# Design review: a nanobody against E. coli YhfU

Target, uncharacterized protein YhfU from Escherichia coli O6:H1: MKKIGVAGLQREQIKKTIEATAPGCFEVFIHNDMEAAMKVKSGQLDYYIGACNTGAGAALSIAIAVIGYNKSCTIAKPGIKAKDEHIAKMIAEGKVAFGLSVEHVEHAIPMLINHLK

Starting nanobody, numbered sequentially along the chain: EVQLVESGGGLVQPGGSLRLSCAASGRTSGIITMAWYRQAPGKGRELVAGITSAGTIVYADSVKGRFTISRDNAKNTLYLQMNSLRPEDTAVYYCVATVEYDSDDEDDYDNQEQYWGQGTLVTVSS

In silico complex, binder last:
């Protein structure tokens, strides 16, 4: 069972959305951004999901520093929804840290989770 | 575009100290993360310390308590104060910045770019 660390804003809602989208598929942990990122780097978590108000990059700031730029990506940003083909490409490239703006949580999280399960 | 120039490396005895500097120039207003990475001979690059634009600081466990990362925003300069140096700290140290750019292209999700300096060598040896 894969393990997801959720940080940033709306992390309780993100956890609920993951559990509703893919019941029994993931263990979901709510952490601050440093703790989640460190656990992904150490292999204690498989994925990092972080959301913020202003830009998906800001939600990823500590993940980029700890996990790595080449393993981090943005899946939705202000005014721009997530797309299936982009998420599929990011996963194929080995991305494990996913940032998004909070306005897209209800749309983007189910889409991401369906690709990760 | 961001340019990063490291300085302050050198040869130092175990237990000694060095202070690394990284001057950032160019489009620095979009920097969301700055960090020090190091690469020892025959090994991969590893994070040493990082600082976000919000001021969050992270350290690798191996340097916690000995190294201090800091930033002077007026000078666009990142620092790494390295105390109690050990031979295993010997490496090329790289300054790294991640910059976020605005984009109105609905198909462009890759609005971050990462820039690396050329590196500065730190040798800890008797």
């Amino acid at each position: 069972m894969k393990k997801i660390g959720v940080a940033g804003l709306q992390r309780e809602q993100i956890k609920k959305t993951i559990e509703a989208t893919a019941p029994g598929c993931f263990e979901v942990f709510i952490h601050n951004d440093m703790e989640a990122a460190m656990k992904v780097k150490s292999g204690q978590l498989d994925y990092y999901i972080g959301a913020c108000n202003t830009g998906a990059g800001a939600a990823l700031s500590i993940a980029i520093a700890v996990i790595g730029y080449n393993k981090s990506c943005t899946i939705a940003k202000p005014g721009i929804k997530a797309k299936d083909e982009h998420i599929a490409k990011m996963i194929a490239e080995g991305k494990v840290a996913f940032g998004l703006s909070v306005e897209h949580v209800e749309h983007a999280i189910p889409m991401l989770i369906n690709h990760l399960k | 575009e961001v340019q990063l120039v490291e300085s302050g490396g050198g040869l130092v005895q175990p237990g000694g100290s060095l202070r690394l500097s990284c001057a950032a120039s160019g489009r620095t207003s979009g920097i969301i993360t700055m960090a020090w990475y190091r690469q020892a001979p025959g090994k991969g690059r590893e994070l040493v310390a990082g600082i976000t634009s919000a001021g969050t600081i992270v350290y690798a466990d191996s340097v916690k308590g000995r190294f201090t990362i800091s930033r002077d925003n007026a000078k666009n300069t990142l620092y790494l104060q390295m105390n109690s140096l050990r031979p295993e700290d010997t490496a090329v140290y790289y300054c790294v910045a991640t910059v976020e750019y605005d984009s109105d292209d609905e198909d462009d999700y890759d609005n971050q770019e990462q820039y690396w300096g050329q590196g500065t060598l730190v040798t800890v040896s008797s």

All structures and binding outcomes were computed by a model rather than measured.

## 1. E100Q

Binder E100, in CDR3, hydrogen-bonded to the backbone of target G57. With E100Q, the binder was predicted to bind worse, so the starting sequence remained the working design. Q100 bonded to the target backbone at G55, A56 and G57, gains that did not explain the decline.

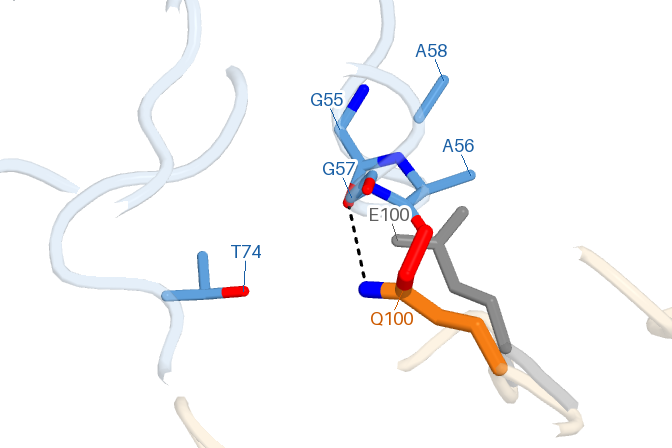
E100Q beside target G55 to A58, with the old side chain gray, the new one orange and target residues blue. These views use one predicted model apiece and draw its polar contacts as dashes; the discussion ignores those that don't recur across predictions.

## 2. I57F, T98W, Q114M

Binder I57 (CDR2) grazed target M34; in CDR3, T98 contacted target I64 and Y69, and Q114 also met Y69. Introducing these changes decreased predicted affinity, and they were dropped. F57 had no steady contact, W98 lay against target S61 and I64, and M114 only brushed A65. The pose shifted, possibly to accommodate tryptophan, though no change was isolated.

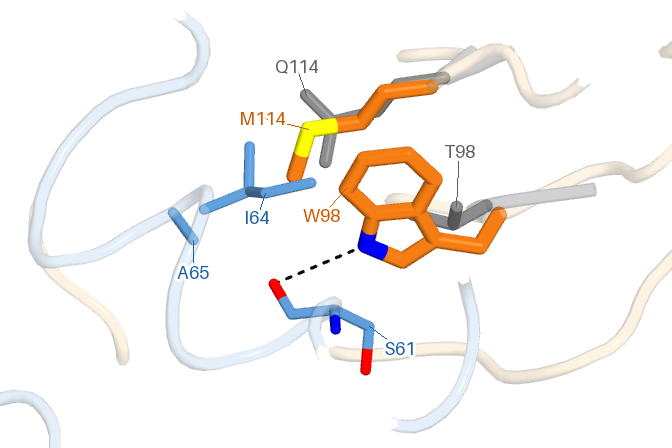
T98W and Q114M near target S61, I64 and A65, with the old binder laid onto the new pose.

## 3. E100F

This candidate replaced binder E100, the partner of the target's G57 backbone, with phenylalanine. The modelled complex was about as tight as the working design, which was retained. F100 rested against target A56, suggesting that neither the charge nor that hydrogen bond was essential.

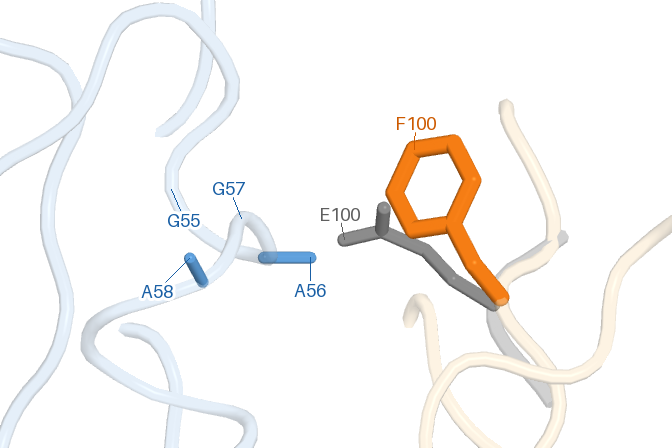
E100F beside target G55 to A58.

## 4. E100D, E106D, Y109F

In CDR3, E100 bonded to target G57 and E106 grazed target I80 and K83. Binder Y109 nestled among target I75, A76, I80, K81, K83 and H86, bonding to the K81 backbone. With these changes, the binder was predicted to bind about equally well, and none was kept. D100 met target A56, D106 stayed peripheral, and F109 lost target K81 but kept most neighbors. The ring probably mattered more than its hydroxyl.

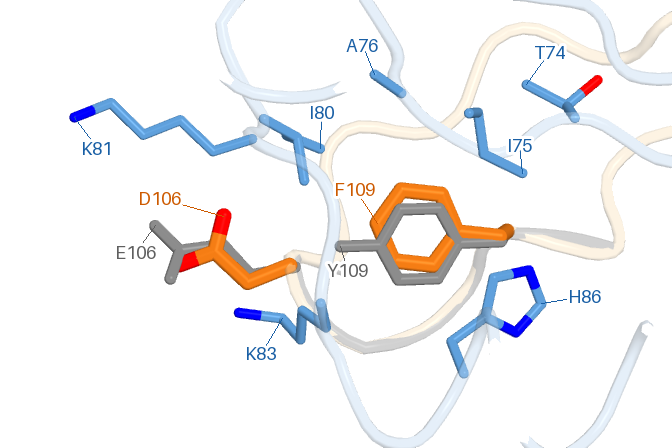
Y109F and E106D near target I75, A76, I80, K83 and H86.

## 5. I32Q, T33V, T98Y

In CDR1, I32 touched target G57, while T33 touched target A65 and bonded to the S61 backbone. Binder T98 contacted target I64 and Y69. Introducing the changes left predicted affinity essentially unchanged, and the working design stood. Q32 made only faint contact, V33 leaned on target S61, and Y98 kept both partners, so position 98 apparently had room for a ring.

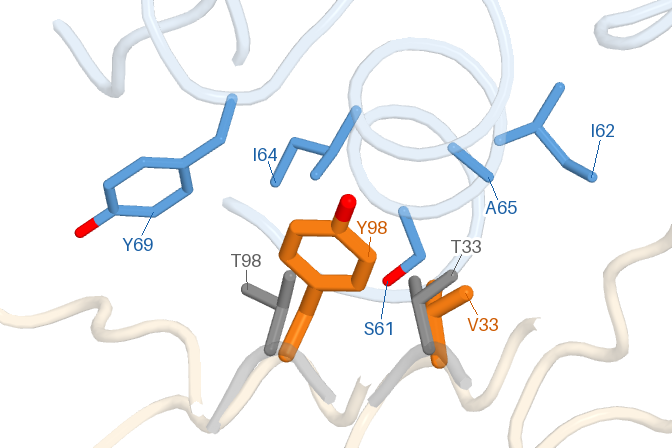
T33V and T98Y near target S61, I64, A65 and Y69.

## 6. I57S, T98I, D107Q

Binder I57 grazed target M34, T98 met target I64 and Y69, and D107 (CDR3) formed a salt bridge with target K83. The candidate's modelled complex was about as tight as the working design and was not adopted. S57 stayed marginal, I98 kept target I64, and Q107 lost the bridge, which probably contributed little.

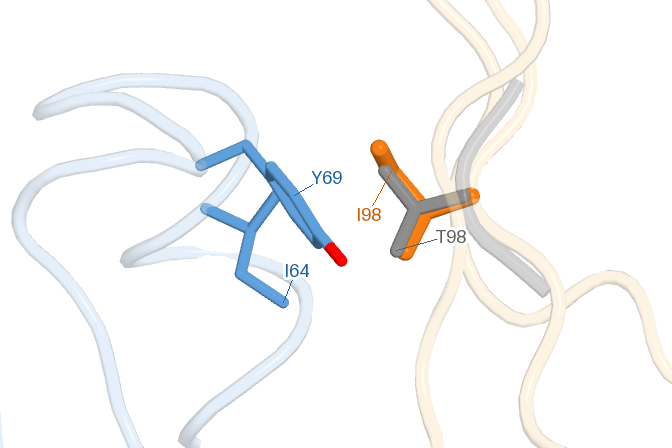
T98I beside target I64 and Y69.

## 7. I32Q

Binder I32, which touched target G57, was changed alone. With I32Q, the binder was predicted to bind slightly worse, and the change was dropped. Q32 only skimmed target A56, G57 and S61, suggesting a small cost for losing nonpolar contact, perhaps masked in candidate 5.

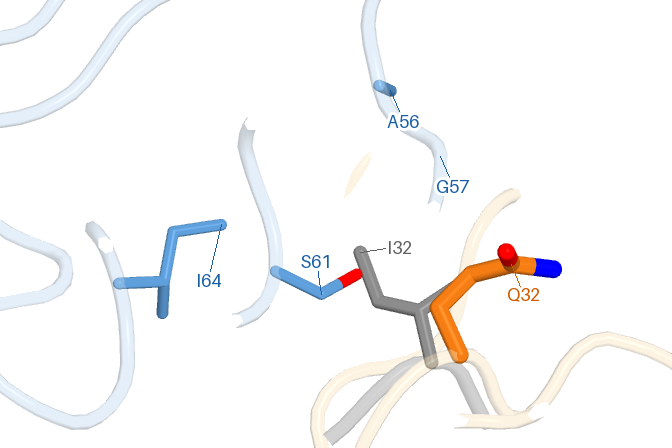
I32Q near target A56, G57 and S61.

## 8. T52V, D110N, Q112R

Binder T52 (CDR2) lay against target S61 and I62. In CDR3, D110 had no steady contact, while Q112 bonded to target T74 and, through its backbone, Y69. Introducing these changes increased predicted affinity, making this the working design. V52 and R112 kept the old contacts, and N110 grazed target H86 and M90. A more hydrophobic neighbor for target I62 or a less acidic CDR3 may have helped, but the contacts did not settle it.

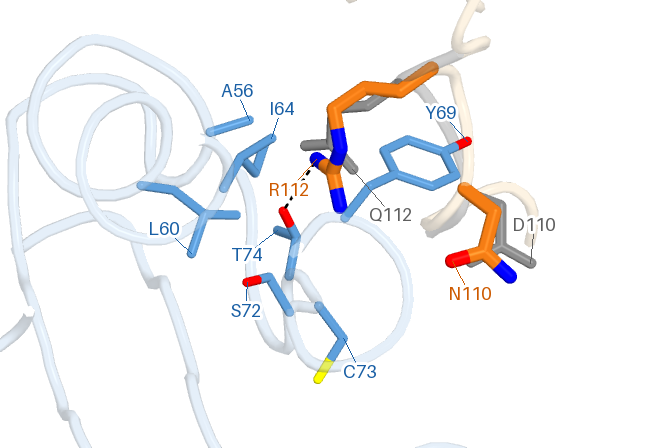
Q112R and D110N near target Y69, S72, C73 and T74.

## 9. M34S

The binder's own M34, in CDR1, had no steady target contact. The M34S complex was predicted to be tighter than the working design and replaced it. S34 made no steady contact either, leaving the gain unexplained; an indirect effect on loop position was one possibility.

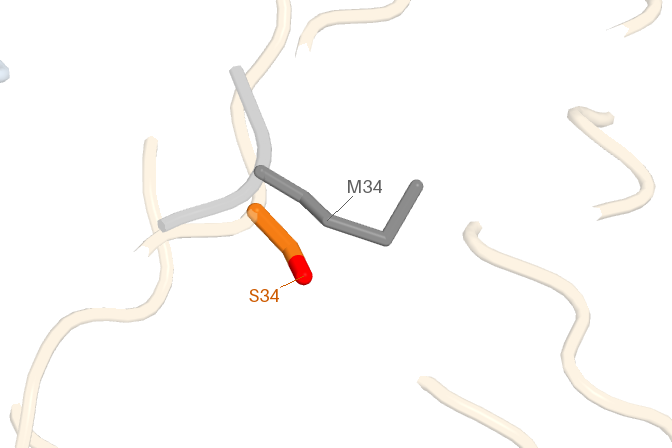
Binder M34S, with no target residue close enough to draw.

## 10. E106P

Binder E106 now rested against target I80. With E106P, the binder was expected to bind about equally well, and glutamate was retained. P106 only brushed target I80 and K83, suggesting that this side chain carried little of the interface.

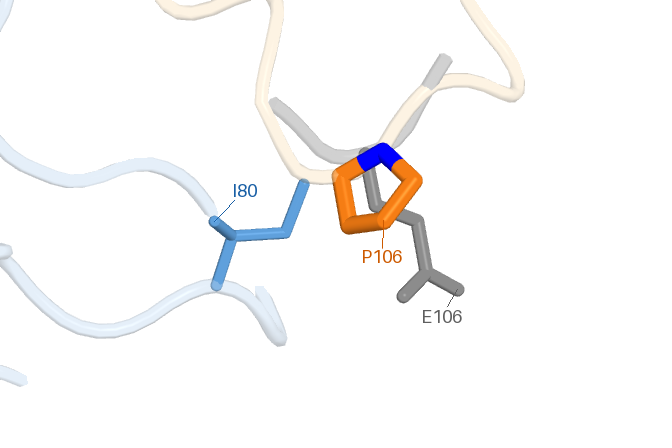
E106P beside target I80.

## 11. R112Y

Binder R112 hydrogen-bonded to target Y69 and T74. Introducing R112Y slightly increased predicted affinity, and it joined the working design. Y112 settled against target A56, L60, I64 and Y69 and bonded to the backbone of S72 and C73. Tyrosine plausibly suited this site by covering a hydrophobic patch while offering a polar tip.

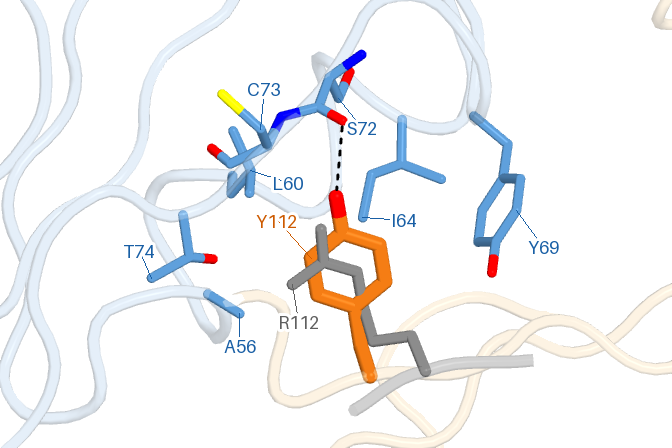
R112Y among target A56, L60, I64, Y69, S72 and C73.

## 12. S103W, E106Q, Q114V

In CDR3, the S103 backbone bonded to target K77, E106 touched target I80, and Q114 touched target Y69. The candidate's modelled complex was far less tight than the working design and was rejected. W103 spread over target T54, A56, K77 and P78 without the backbone bond, while Q106 and V114 kept their partners. Binder Y37 also lost its bond to the target's A65 backbone. The lost bonds may have outweighed the added surface, but no single change could be blamed.

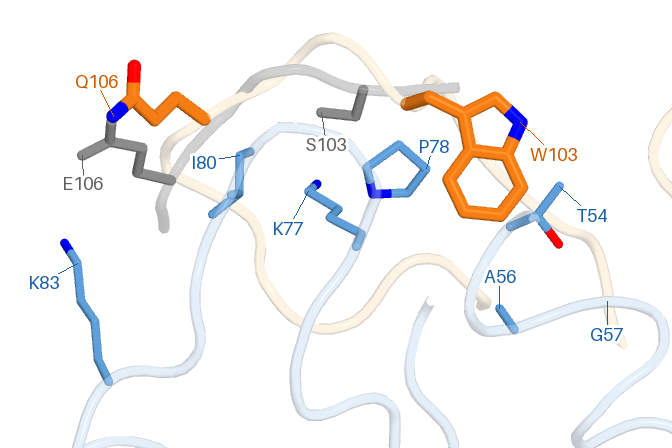
S103W and E106Q near target T54, A56, K77, P78 and I80.

## 13. E106P

Binder E106, still against target I80, was changed to proline again, now alongside Y112. The binder was predicted to bind about equally well, and the working design stood. P106 again only grazed target I80 and K83, consistent with a tolerant position.

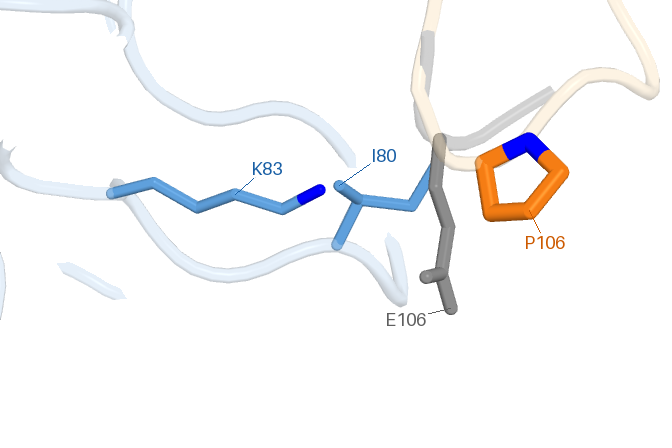
E106P beside target I80 and K83.

## 14. Q114E

Binder Q114 lay against target Y69. Introducing Q114E decreased predicted affinity, so glutamine stayed. E114 kept that contact, but the bond from binder Y37 to target A65 disappeared, and binder D107 came near the like-charged target E85. Since the shape hardly changed, the added negative charge was a likely cause.

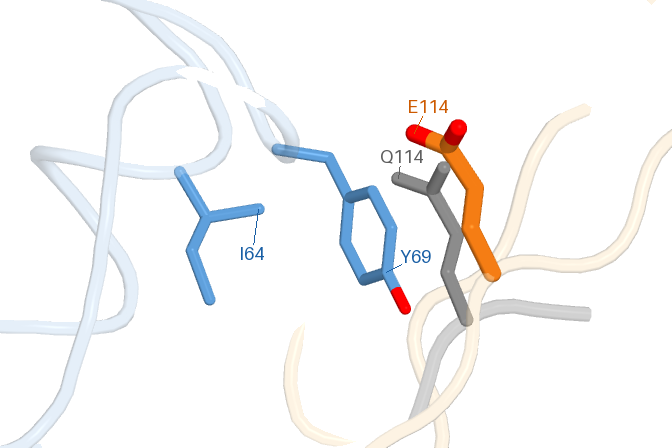
Q114E beside target I64 and Y69.

## 15. I32R

Binder I32 now contacted target S61. The I32R complex was predicted to be far less tight than the working design and was discarded. R32 only skimmed target A56, G57, A58 and S61, while binder S53 lost its contact with target A58 and its backbone bond to S61. As with glutamine, a long polar side chain seemed ill suited here, and charge and bulk probably added to the cost.

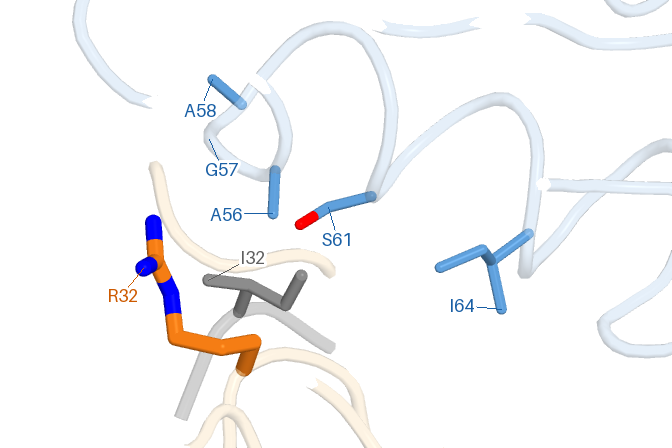
I32R near target A56, G57, A58 and S61.

## 16. Y101P, N111D, Y112F

In CDR3, Y101 had no steady contact, N111 grazed target T54, A56, T74 and K77, and Y112 covered the patch around target I64. With these changes, the binder was predicted to bind far worse, and none was kept. P101 brushed target K77, and D111 formed a salt bridge with target K95 but approached the acidic E93. F112 kept the patch without bonding to target S72 and C73. Those lost bonds, repulsion or a proline-constrained loop could each have contributed.

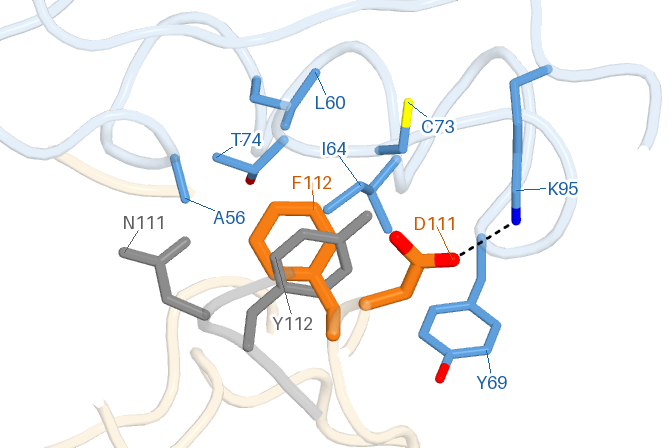
Y112F and N111D near target L60, I64, Y69, C73 and K95.

## 17. V52H

Binder V52 sat against target S61 and I62. Introducing V52H greatly decreased predicted affinity, so valine stayed. H52 left both partners for target A58, bonding to its backbone, and neighboring binder S53 lost contacts with target A58 and S61. Histidine was probably too bulky for a site that accepted threonine and valine.

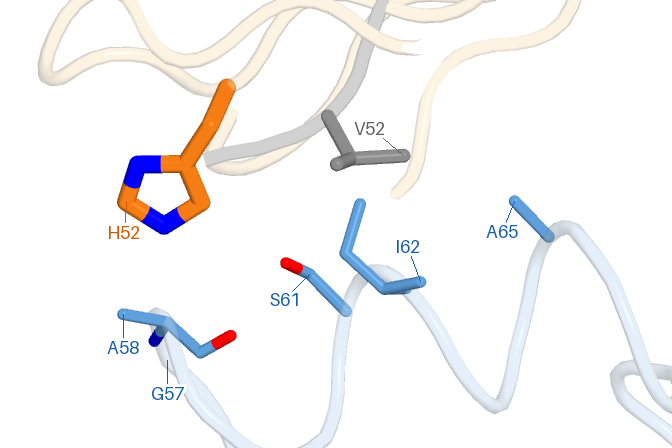
V52H near target A58, S61 and I62.

## 18. V52T, N111G, Y112L

Binder V52 met target S61 and I62, N111 made only glancing contacts, and Y112 covered target A56, L60, I64 and Y69. The candidate's modelled complex was less tight than the working design and was set aside. T52 kept its partners and G111 had no steady contact. L112 touched target I64 and made a backbone bond to Y69. Reduced coverage of the patch was a plausible cause, though not isolated.

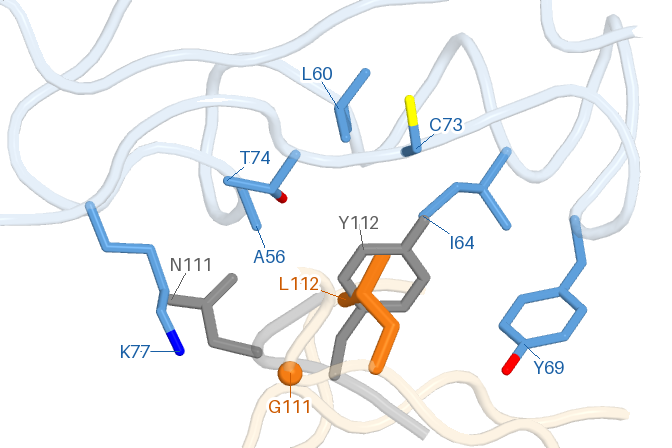
Y112L and N111G near target A56, L60, I64, Y69 and T74.

## The final design and what the target favored

The best design was candidate 11, carrying M34S, T52V, D110N and Q112Y relative to the start. It was predicted to bind far better than the starting nanobody, with a confidently modelled interface.

Final sequence: EVQLVESGGGLVQPGGSLRLSCAASGRTSGIITSAWYRQAPGKGRELVAGIVSAGTIVYADSVKGRFTISRDNAKNTLYLQMNSLRPEDTAVYYCVATVEYDSDDEDDYNNYEQYWGQGTLVTVSS

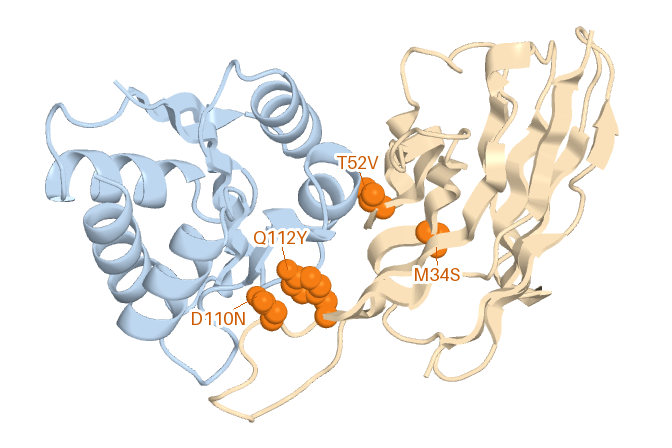
The final complex, with the target pale blue, the binder pale orange and side chains that differ from the start as orange spheres.

The predictions favored aromatic anchors in CDR3. Binder Y109 lay among target I75, A76, I80, K83 and H86, where phenylalanine also appeared acceptable. At binder position 112, tyrosine was slightly preferred to arginine, combining hydrophobic contact around target L60 and I64 with bonds to the target backbone. The backbones of binder S103, D105 and D108 held target K77.

Along the target helix bearing S61 and I62, the predictions favored a compact residue such as valine at binder position 52 and nonpolar isoleucine at 32, supported by hydrogen bonds from binder S53 and Y37. They also favored keeping glutamine at 114 and placing serine at 34, away from direct contact. Binder positions 98, 100, 106 and 107 tolerated some substitutions without benefit.

The changes to avoid, by these predictions, were long polar or charged residues at binder position 32, histidine at 52, glutamate at 114 and glutamine at 100. Tryptophan at 98 or 103 and the set of Y101P, N111D and Y112F also warranted caution, although they were tested only in combinations.